A binder for this site had to solve two chemical problems at once: covering nonpolar side chains on a strand and a neighboring helix, and accommodating the charges and backbone polar groups scattered among them. Burying a nonpolar surface generally pays, but burying a polar group without a partner carries a cost. The target was a STAS/SEC14 domain-containing protein from Hymenobacter, possibly just one domain of it, and the binder was an 89-residue minibinder.

Target sequence: MQLELILELPQLTISYDHDNQWLYVNWQGVHNQDSTRQGCLLILEVIRQRPVAKILNDNTNITHPSFQVTEWGISWLRTMHTAGLHYMAWVYAPTFPQRRASEAIVQYLANPTVASFDDLATAYYWLRQQQVSGPPMSA

Starting binder: NKSSSSSFLSSSDLKNLFSSVIIRQLKDVIDEKKLKDFLEKAFENADFDSFIEEFKEFYKENATGDSASSYEFVLQTLRSLLRRLKKNQ

Structure prediction before any mutation:
């Protein structure tokens, strides 16, 4: 795995995985509704500069998750899909009180495909298996 | 000075990323045109070592109201992005 660091903030690290051509997003520490929205907007701006079809969204290092996916989060995911995102593997924090509510809301999205995981290795393997639609346009 | 072949984001991409972040975070307390003008001039000069102090002075002179958390988030993001831009030089 060859990770290129893009942004390193106290609560969020965004890296590009050159081997898999996806973003690895590692959230750390305390996160609430405001801090998760700030992080989501950073991720969106990264893919607006250069699109990726896949994101490995790692929440396993969040120690205090006091947020929930709401209509704002769904709108963000739709915007991410418009920017090129096809698949997100979401690895949840070990203790996440709003996990079931968040999963339930995300299940209504047709696109992008968001899959839930308990561990990073399983999410990583699943994400590698996903097919991005179509070959590139003729050169 | 651009490193485009081995990096996911070019120096131009990083500058655009930073500009979008500062505008989004501060548009409610600083006039958006002033933000864009500051960013354009700051990146033309390519003086990354003084950019943080220039931004602090610009914010002090132009911000209306209280946005301490947005200001701190921008400073943290700025420091991270400037390290990336400096490495690319």

Every structure and outcome here was predicted by computation, and none was checked by experiment. Each mutant was compared with the reference, meaning the best design up to that point. Initially, the binder's helix 1 lay against the target helix bearing Leu41, Glu45 and Gln49, its helix 4 ran along the target strand from Leu5 to Leu9, and an N-terminal loop reached toward the target's Arg50.

The first mutant combined Phe8Leu and Leu9Tyr in that loop. Phe8 had packed against the target's Ile6, Tyr16, Leu23, Arg50 and Val52, with its backbone hydrogen-bonded to Glu4 and Arg50, while the binder's Leu9 only grazed the surface. The pair was predicted to be strongly unfavorable for binding. No reliable pose emerged. Leucine may have filled the ring's space poorly, but the tyrosine could also have contributed.

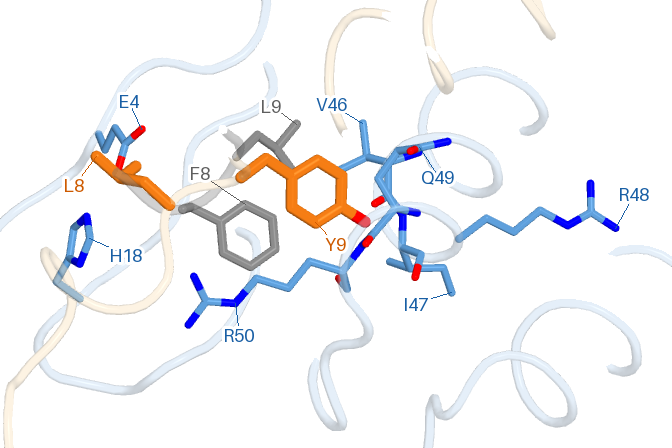
Phe8Leu and Leu9Tyr overlaid on the reference pose near target Glu4, Val46, Gln49 and Arg50, with old side chains gray, new ones orange and target residues blue. Each close-up shows one of several predicted models, with close polar atoms joined by dashes; a bond that most other predictions lack is treated as absent in the text.

Arg84Lys changed a helix 4 residue that had rested on the target's Leu5 and Ile6. Its computed effect on binding was favorable, and this mutant became the reference. Lysine formed a salt bridge with the target's Glu4 and a hydrogen bond to the backbone of Leu5. Elsewhere, binder Gln25 gained a hydrogen bond to target Gln38, and binder Gln76 met target Leu9. With the charge unchanged, the benefit probably came from geometry, the compact ammonium group fitting between two polar partners.

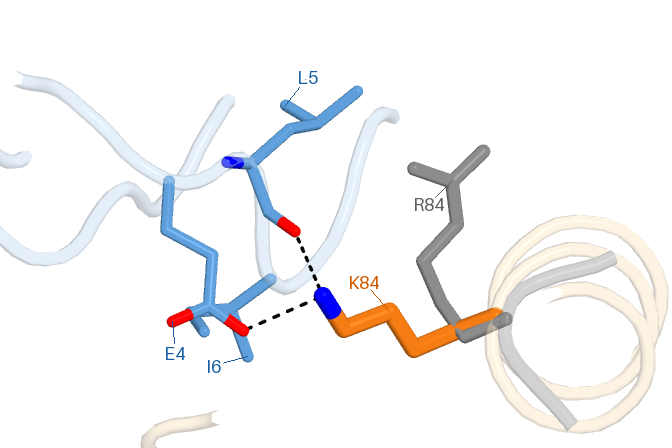
Arg84Lys beside target Glu4, Leu5 and Ile6.

Phe8Met came with Gln76Lys, replacing the loop's ring and a helix 4 glutamine that lay on the target's Leu9 and Pro10. Introduced into the binder, they gave a predicted affinity that was severely compromised. The complex could not be placed with confidence. Methionine is nonpolar but lacks a rigid, flat face, which may have mattered, although the new charge was not tested separately.

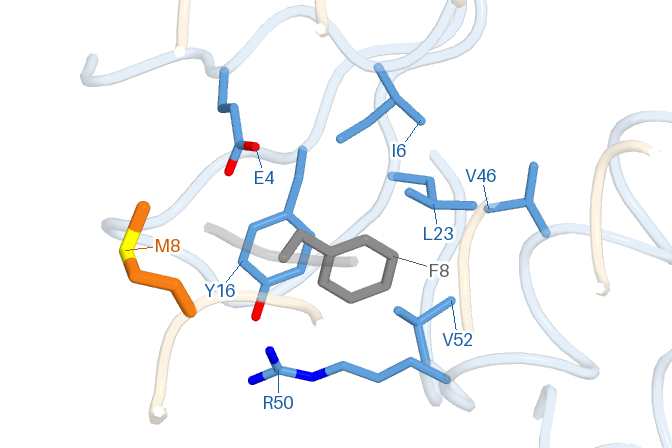
Phe8Met overlaid on the reference pose among target Ile6, Tyr16, Leu23 and Val52.

Phe8Tyr and Thr77Phe altered the same ring and a helix 4 threonine that brushed the target's Leu7, Leu9 and Leu42. As I read the prediction, this was a large loss for binding. There was no dependable pose to inspect. The added hydroxyl might have lacked a partner, or the bulky ring at 77 might have crowded the interface.

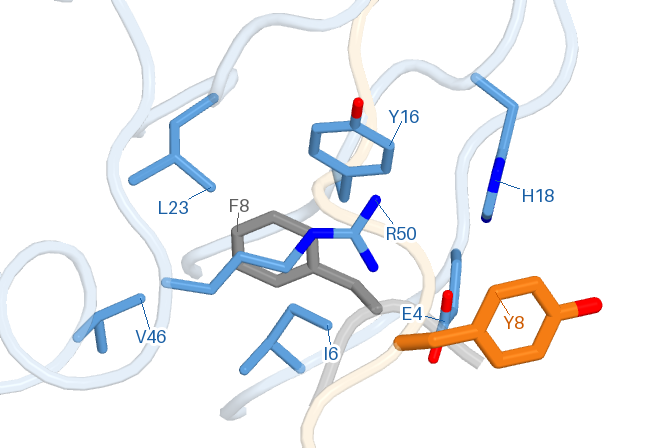
Phe8Tyr overlaid on the reference pose near target Ile6, Tyr16, His18 and Leu23.

The next mutant paired Phe8Met with Leu81Thr, changing the loop's phenylalanine and a helix 4 leucine that had packed against the target's Leu7. These edits were predicted to be highly unfavorable for binding, and the binder's position became uncertain. Phe8Met had now fared badly with two different partners, which cast suspicion on it, though threonine also offered less nonpolar surface than leucine.

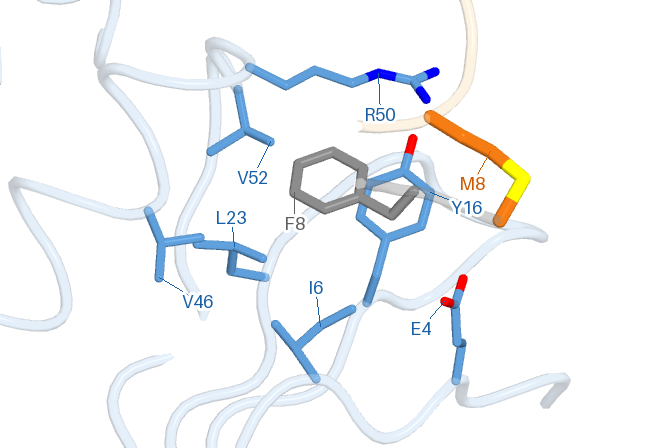
Phe8Met overlaid on the reference pose near target Ile6, Val46, Arg50 and Val52.

Phe8His and Phe73Leu replaced two rings, the one in the loop and one in helix 4 that covered the target's Leu9, Gln38 and Leu42. The modelled effect on binding was sharply unfavorable, with no trustworthy arrangement of the two chains. Histidine is smaller and more polar than phenylalanine, and leucine is less broad, so both nonpolar contacts may have suffered.

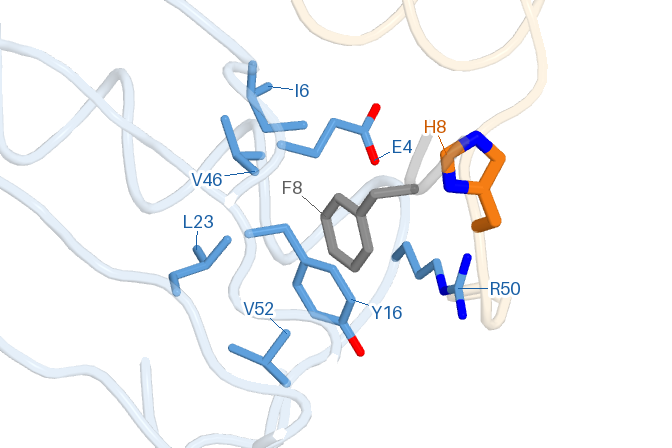
Phe8His overlaid on the reference pose among target Ile6, Tyr16, Leu23 and Arg50.

Asp13Gln, in helix 1, was made together with Arg83Lys. Aspartate had leaned on the target's Gln49, and arginine had only skimmed its Glu8. With these edits, the predicted affinity was improved, and the mutant became the reference, retaining Lys84. Gln13 kept the contact with Gln49 and added a hydrogen bond to its backbone, while Lys83 remained peripheral. Binder Leu17 gained contact with target Leu7 and binder Ser69 bonded to target Gln38, although binder Ser20 lost its hydrogen bond to target Glu45. Glutamine is longer than aspartate and can donate a hydrogen bond, which offers a plausible explanation, but neither edit was isolated.

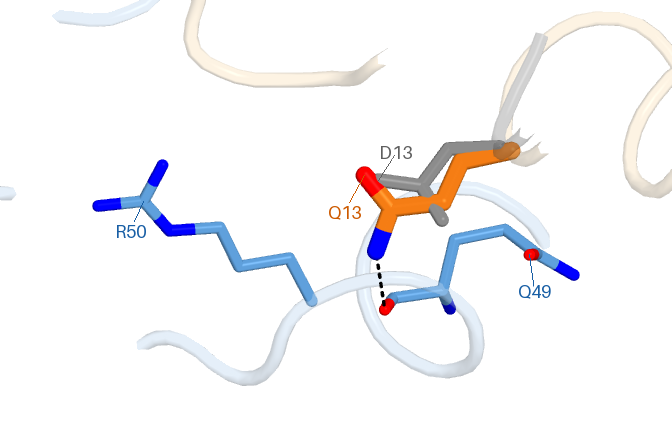
Asp13Gln beside target Gln49 and Arg50.

Ser20Arg and Gln76Asp changed a helix 1 serine resting on the target's Glu45 and the glutamine over its Leu9 and Pro10. To my eye, the predicted result was a non-event for binding, and the reference stood. Asp76 preserved both contacts. Arg20 made a salt bridge with Glu45 but also approached the target's Arg48, so attraction and repulsion may have cancelled.

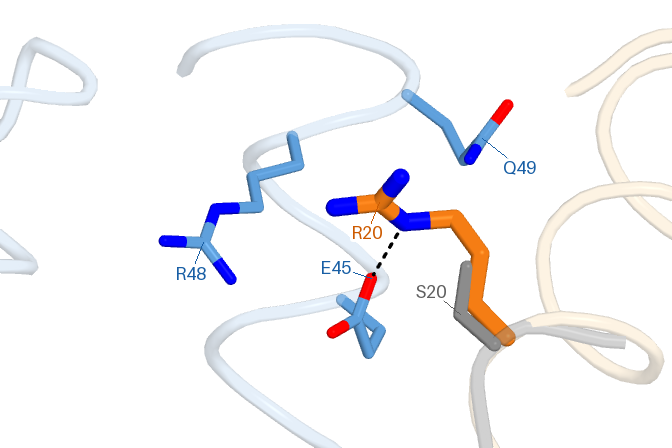
Ser20Arg near target Glu45, Arg48 and Gln49.

Leu9Ser and Phe73Arg replaced the loop leucine, which now touched the target's Gln49, and the ring over the target's Leu9, Gln38 and Leu42. The combination was predicted to be very unfavorable for binding. No convincing pose was found. A charge between two target leucines would probably be costly to bury, and serine may also have weakened the loop's packing.

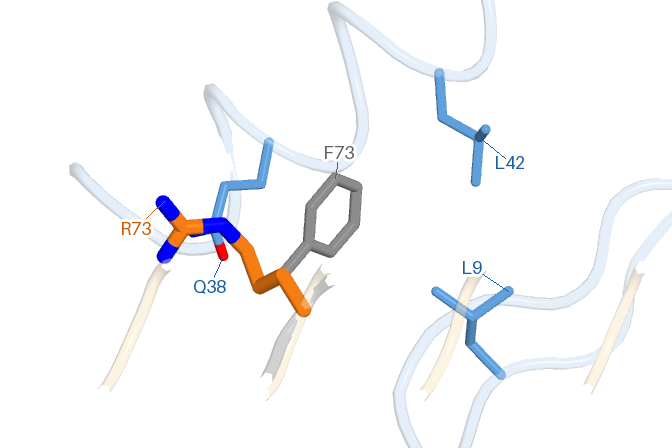
Phe73Arg overlaid on the reference pose against target Leu9, Gln38 and Leu42.

Arg24Ala was combined with Thr77Val. In helix 1, Arg24 had packed on the target's Leu41 and paired with Glu45, close to the like charge of Arg48, while Thr77 lightly touched the target's Leu9 and Leu42. The computed effect on binding was essentially null, so neither edit was kept. Ala24 made no persistent contact, and Val77 settled against Leu42. Either the salt bridge had been worth little beside Arg48, or valine's packing made up for its removal.

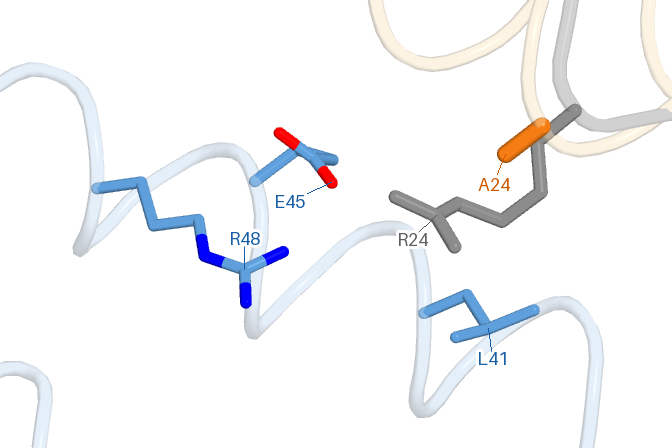
Arg24Ala near target Leu41, Glu45 and Arg48.

Phe8Tyr and Leu9Ser together altered the ring in the target's Ile6, Tyr16 and Leu23 pocket and the leucine against its Gln49. The resulting binder had a predicted affinity that was greatly compromised, and its placement was unresolved. Both edits made the loop more polar, plausibly a poor match for this surface, but their shares could not be separated.

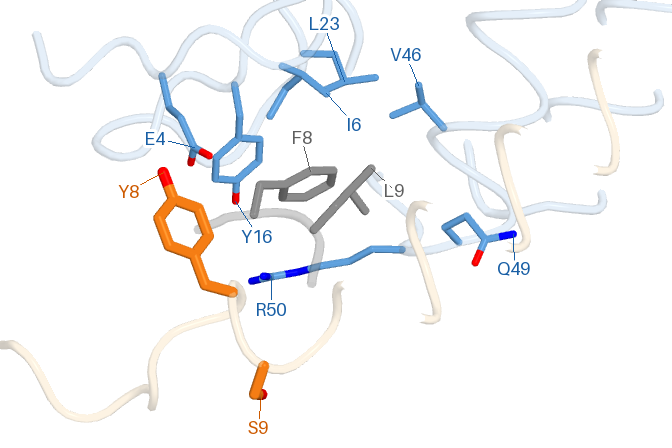
Phe8Tyr and Leu9Ser overlaid on the reference pose near target Ile6, Tyr16, Leu23 and Gln49.

Gln25Pro and Gln76Ala removed a helix 1 glutamine that by now only brushed the target's Gln38 and Leu41, and the glutamine on its Leu9 and Pro10. I read this prediction as a major loss for binding. Pro25 had no stable contact and Ala76 scarcely reached its former partners. Three other binder contacts disappeared: Leu17 with target Leu7, Ser69 with target Gln38, and Phe73 with target Leu9. Proline lacks the backbone NH that a helix needs, so distortion could explain the scattered losses, though alanine's short reach may have contributed.

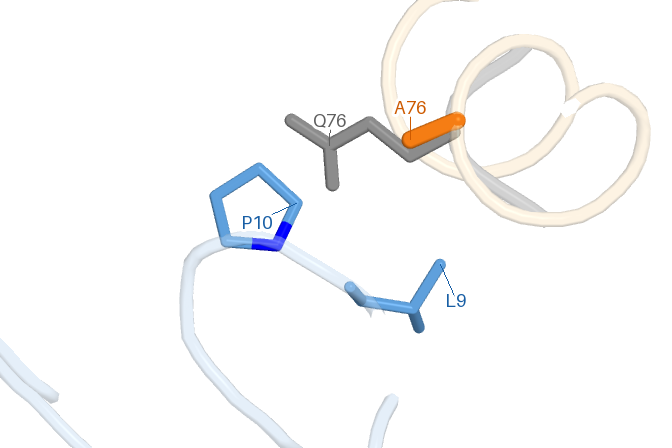
Gln76Ala beside target Leu9 and Pro10.

Phe73Gly and Ser80Leu both fell in helix 4. The ring had covered the target's Leu9, Gln38 and Leu42, and the serine had touched its Leu7 and hydrogen-bonded to the backbone of Glu8. The pair was expected to be deeply unfavorable for binding, and it yielded no reliable complex. Glycine removed the ring and tends to destabilize helices, while leucine put bulk in place of a hydroxyl. Either could have been enough.

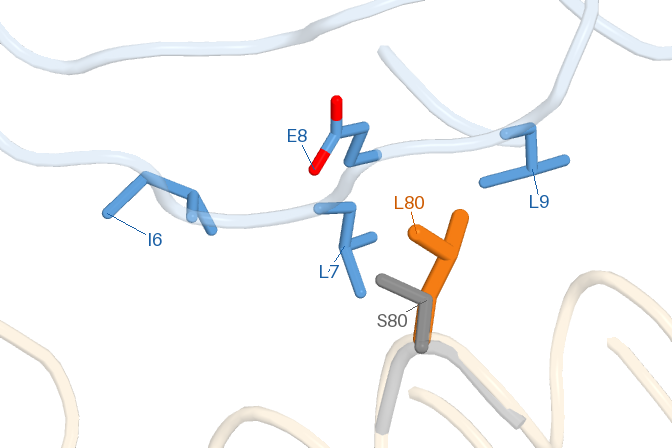
Ser80Leu overlaid on the reference pose along target Ile6, Leu7, Glu8 and Leu9.

Ser20Arg was then made alone, again replacing the serine against the target's Glu45. Its modelled effect on binding was about nil, leaving the reference unchanged. The salt bridge to Glu45 reappeared, as did the proximity to Arg48. This supported the idea of offsetting charges and suggested that Gln76Asp had also been roughly neutral.

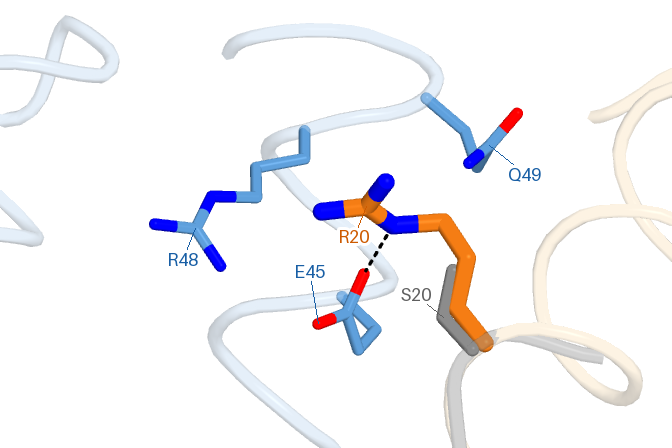
Ser20Arg alongside target Glu45, Arg48 and Gln49.

Ser3Asn changed a residue in the N-terminal loop that had no lasting contact with the target. The predicted affinity was conserved, and the edit was not adopted. Asparagine found no partner either, as one might expect for a polar exchange away from the interface.

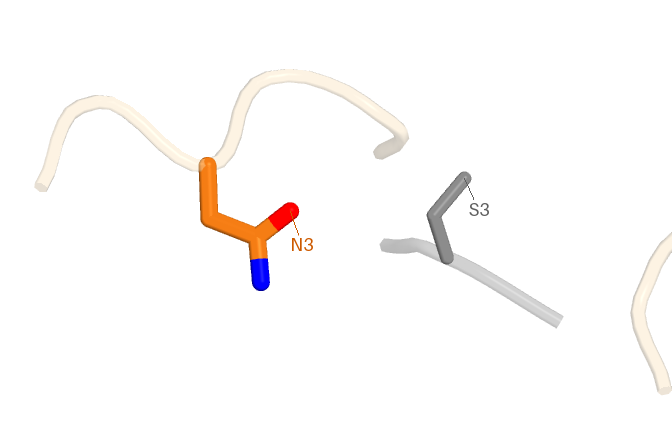
Ser3Asn with the old binder overlaid on the new pose and no target residue near enough to draw.

Gln13His and Leu17Asp both lay in helix 1. Glutamine had bonded to the backbone of the target's Gln49, and leucine had packed on its Leu7, Glu45 and Val46. As I see it, the prediction was a heavy loss for binding. No credible pose remained. Aspartate would have put a negative charge against nonpolar side chains and beside Glu45, while histidine may not have reproduced the hydrogen bond.

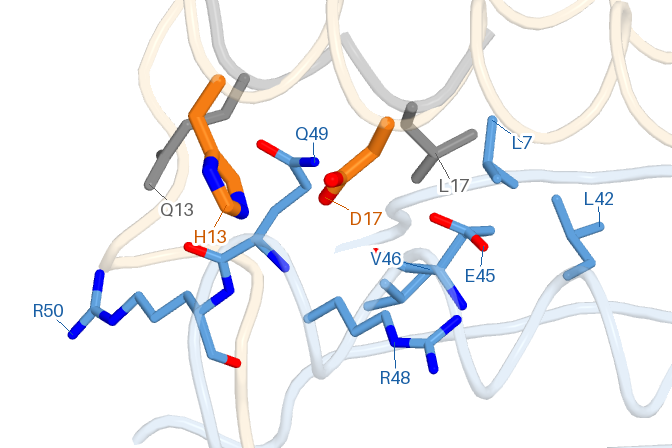
Leu17Asp and Gln13His overlaid on the reference pose near target Leu7, Glu45, Val46 and Gln49.

The best design overall therefore carried Asp13Gln, Arg83Lys and Arg84Lys. It was predicted to bind far better than the starting binder, with a confidently modelled interface.

Final binder: NKSSSSSFLSSSQLKNLFSSVIIRQLKDVIDEKKLKDFLEKAFENADFDSFIEEFKEFYKENATGDSASSYEFVLQTLRSLLKKLKKNQ

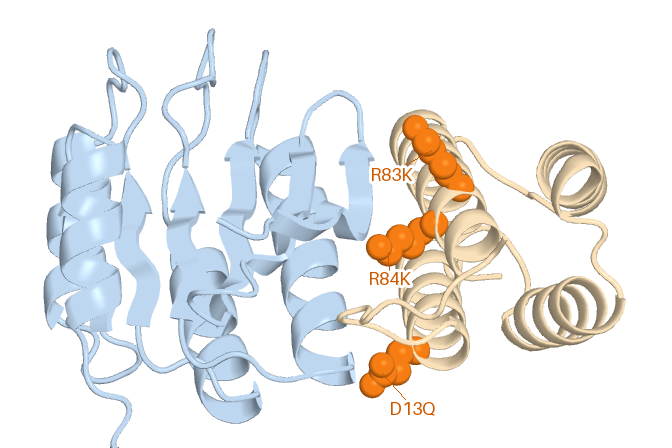
The final complex, with the target pale blue, the binder pale orange and the side chains that differ from the start as orange spheres.

The predictions favored a binder that kept its nonpolar contacts: Phe8 in the pocket around the target's Ile6, Tyr16, Leu23 and Val52, Leu17 against its Leu7 and Val46, and Phe73 over its Leu9 and Leu42. Every mutant that changed one of these fared far worse, although each also carried a second edit. Around them, the models favored polar side chains able to reach the target's backbone: Gln13 to Gln49, the small Ser80 to Glu8, and Lys84 to Leu5, with a salt bridge to Glu4. Of these, only the lysine's benefit was shown in isolation.

Binder positions 3 and 20 tolerated the changes tried, as did Ala24 with Val77, and Asp76 with Arg20. An extra positive charge facing the target's Glu45 brought no predicted gain, probably because Arg48 stood beside it. The predictions argued against shrinking the nonpolar anchors or making them polar, and more tentatively against proline within helix 1 or added bulk at positions 77 and 80.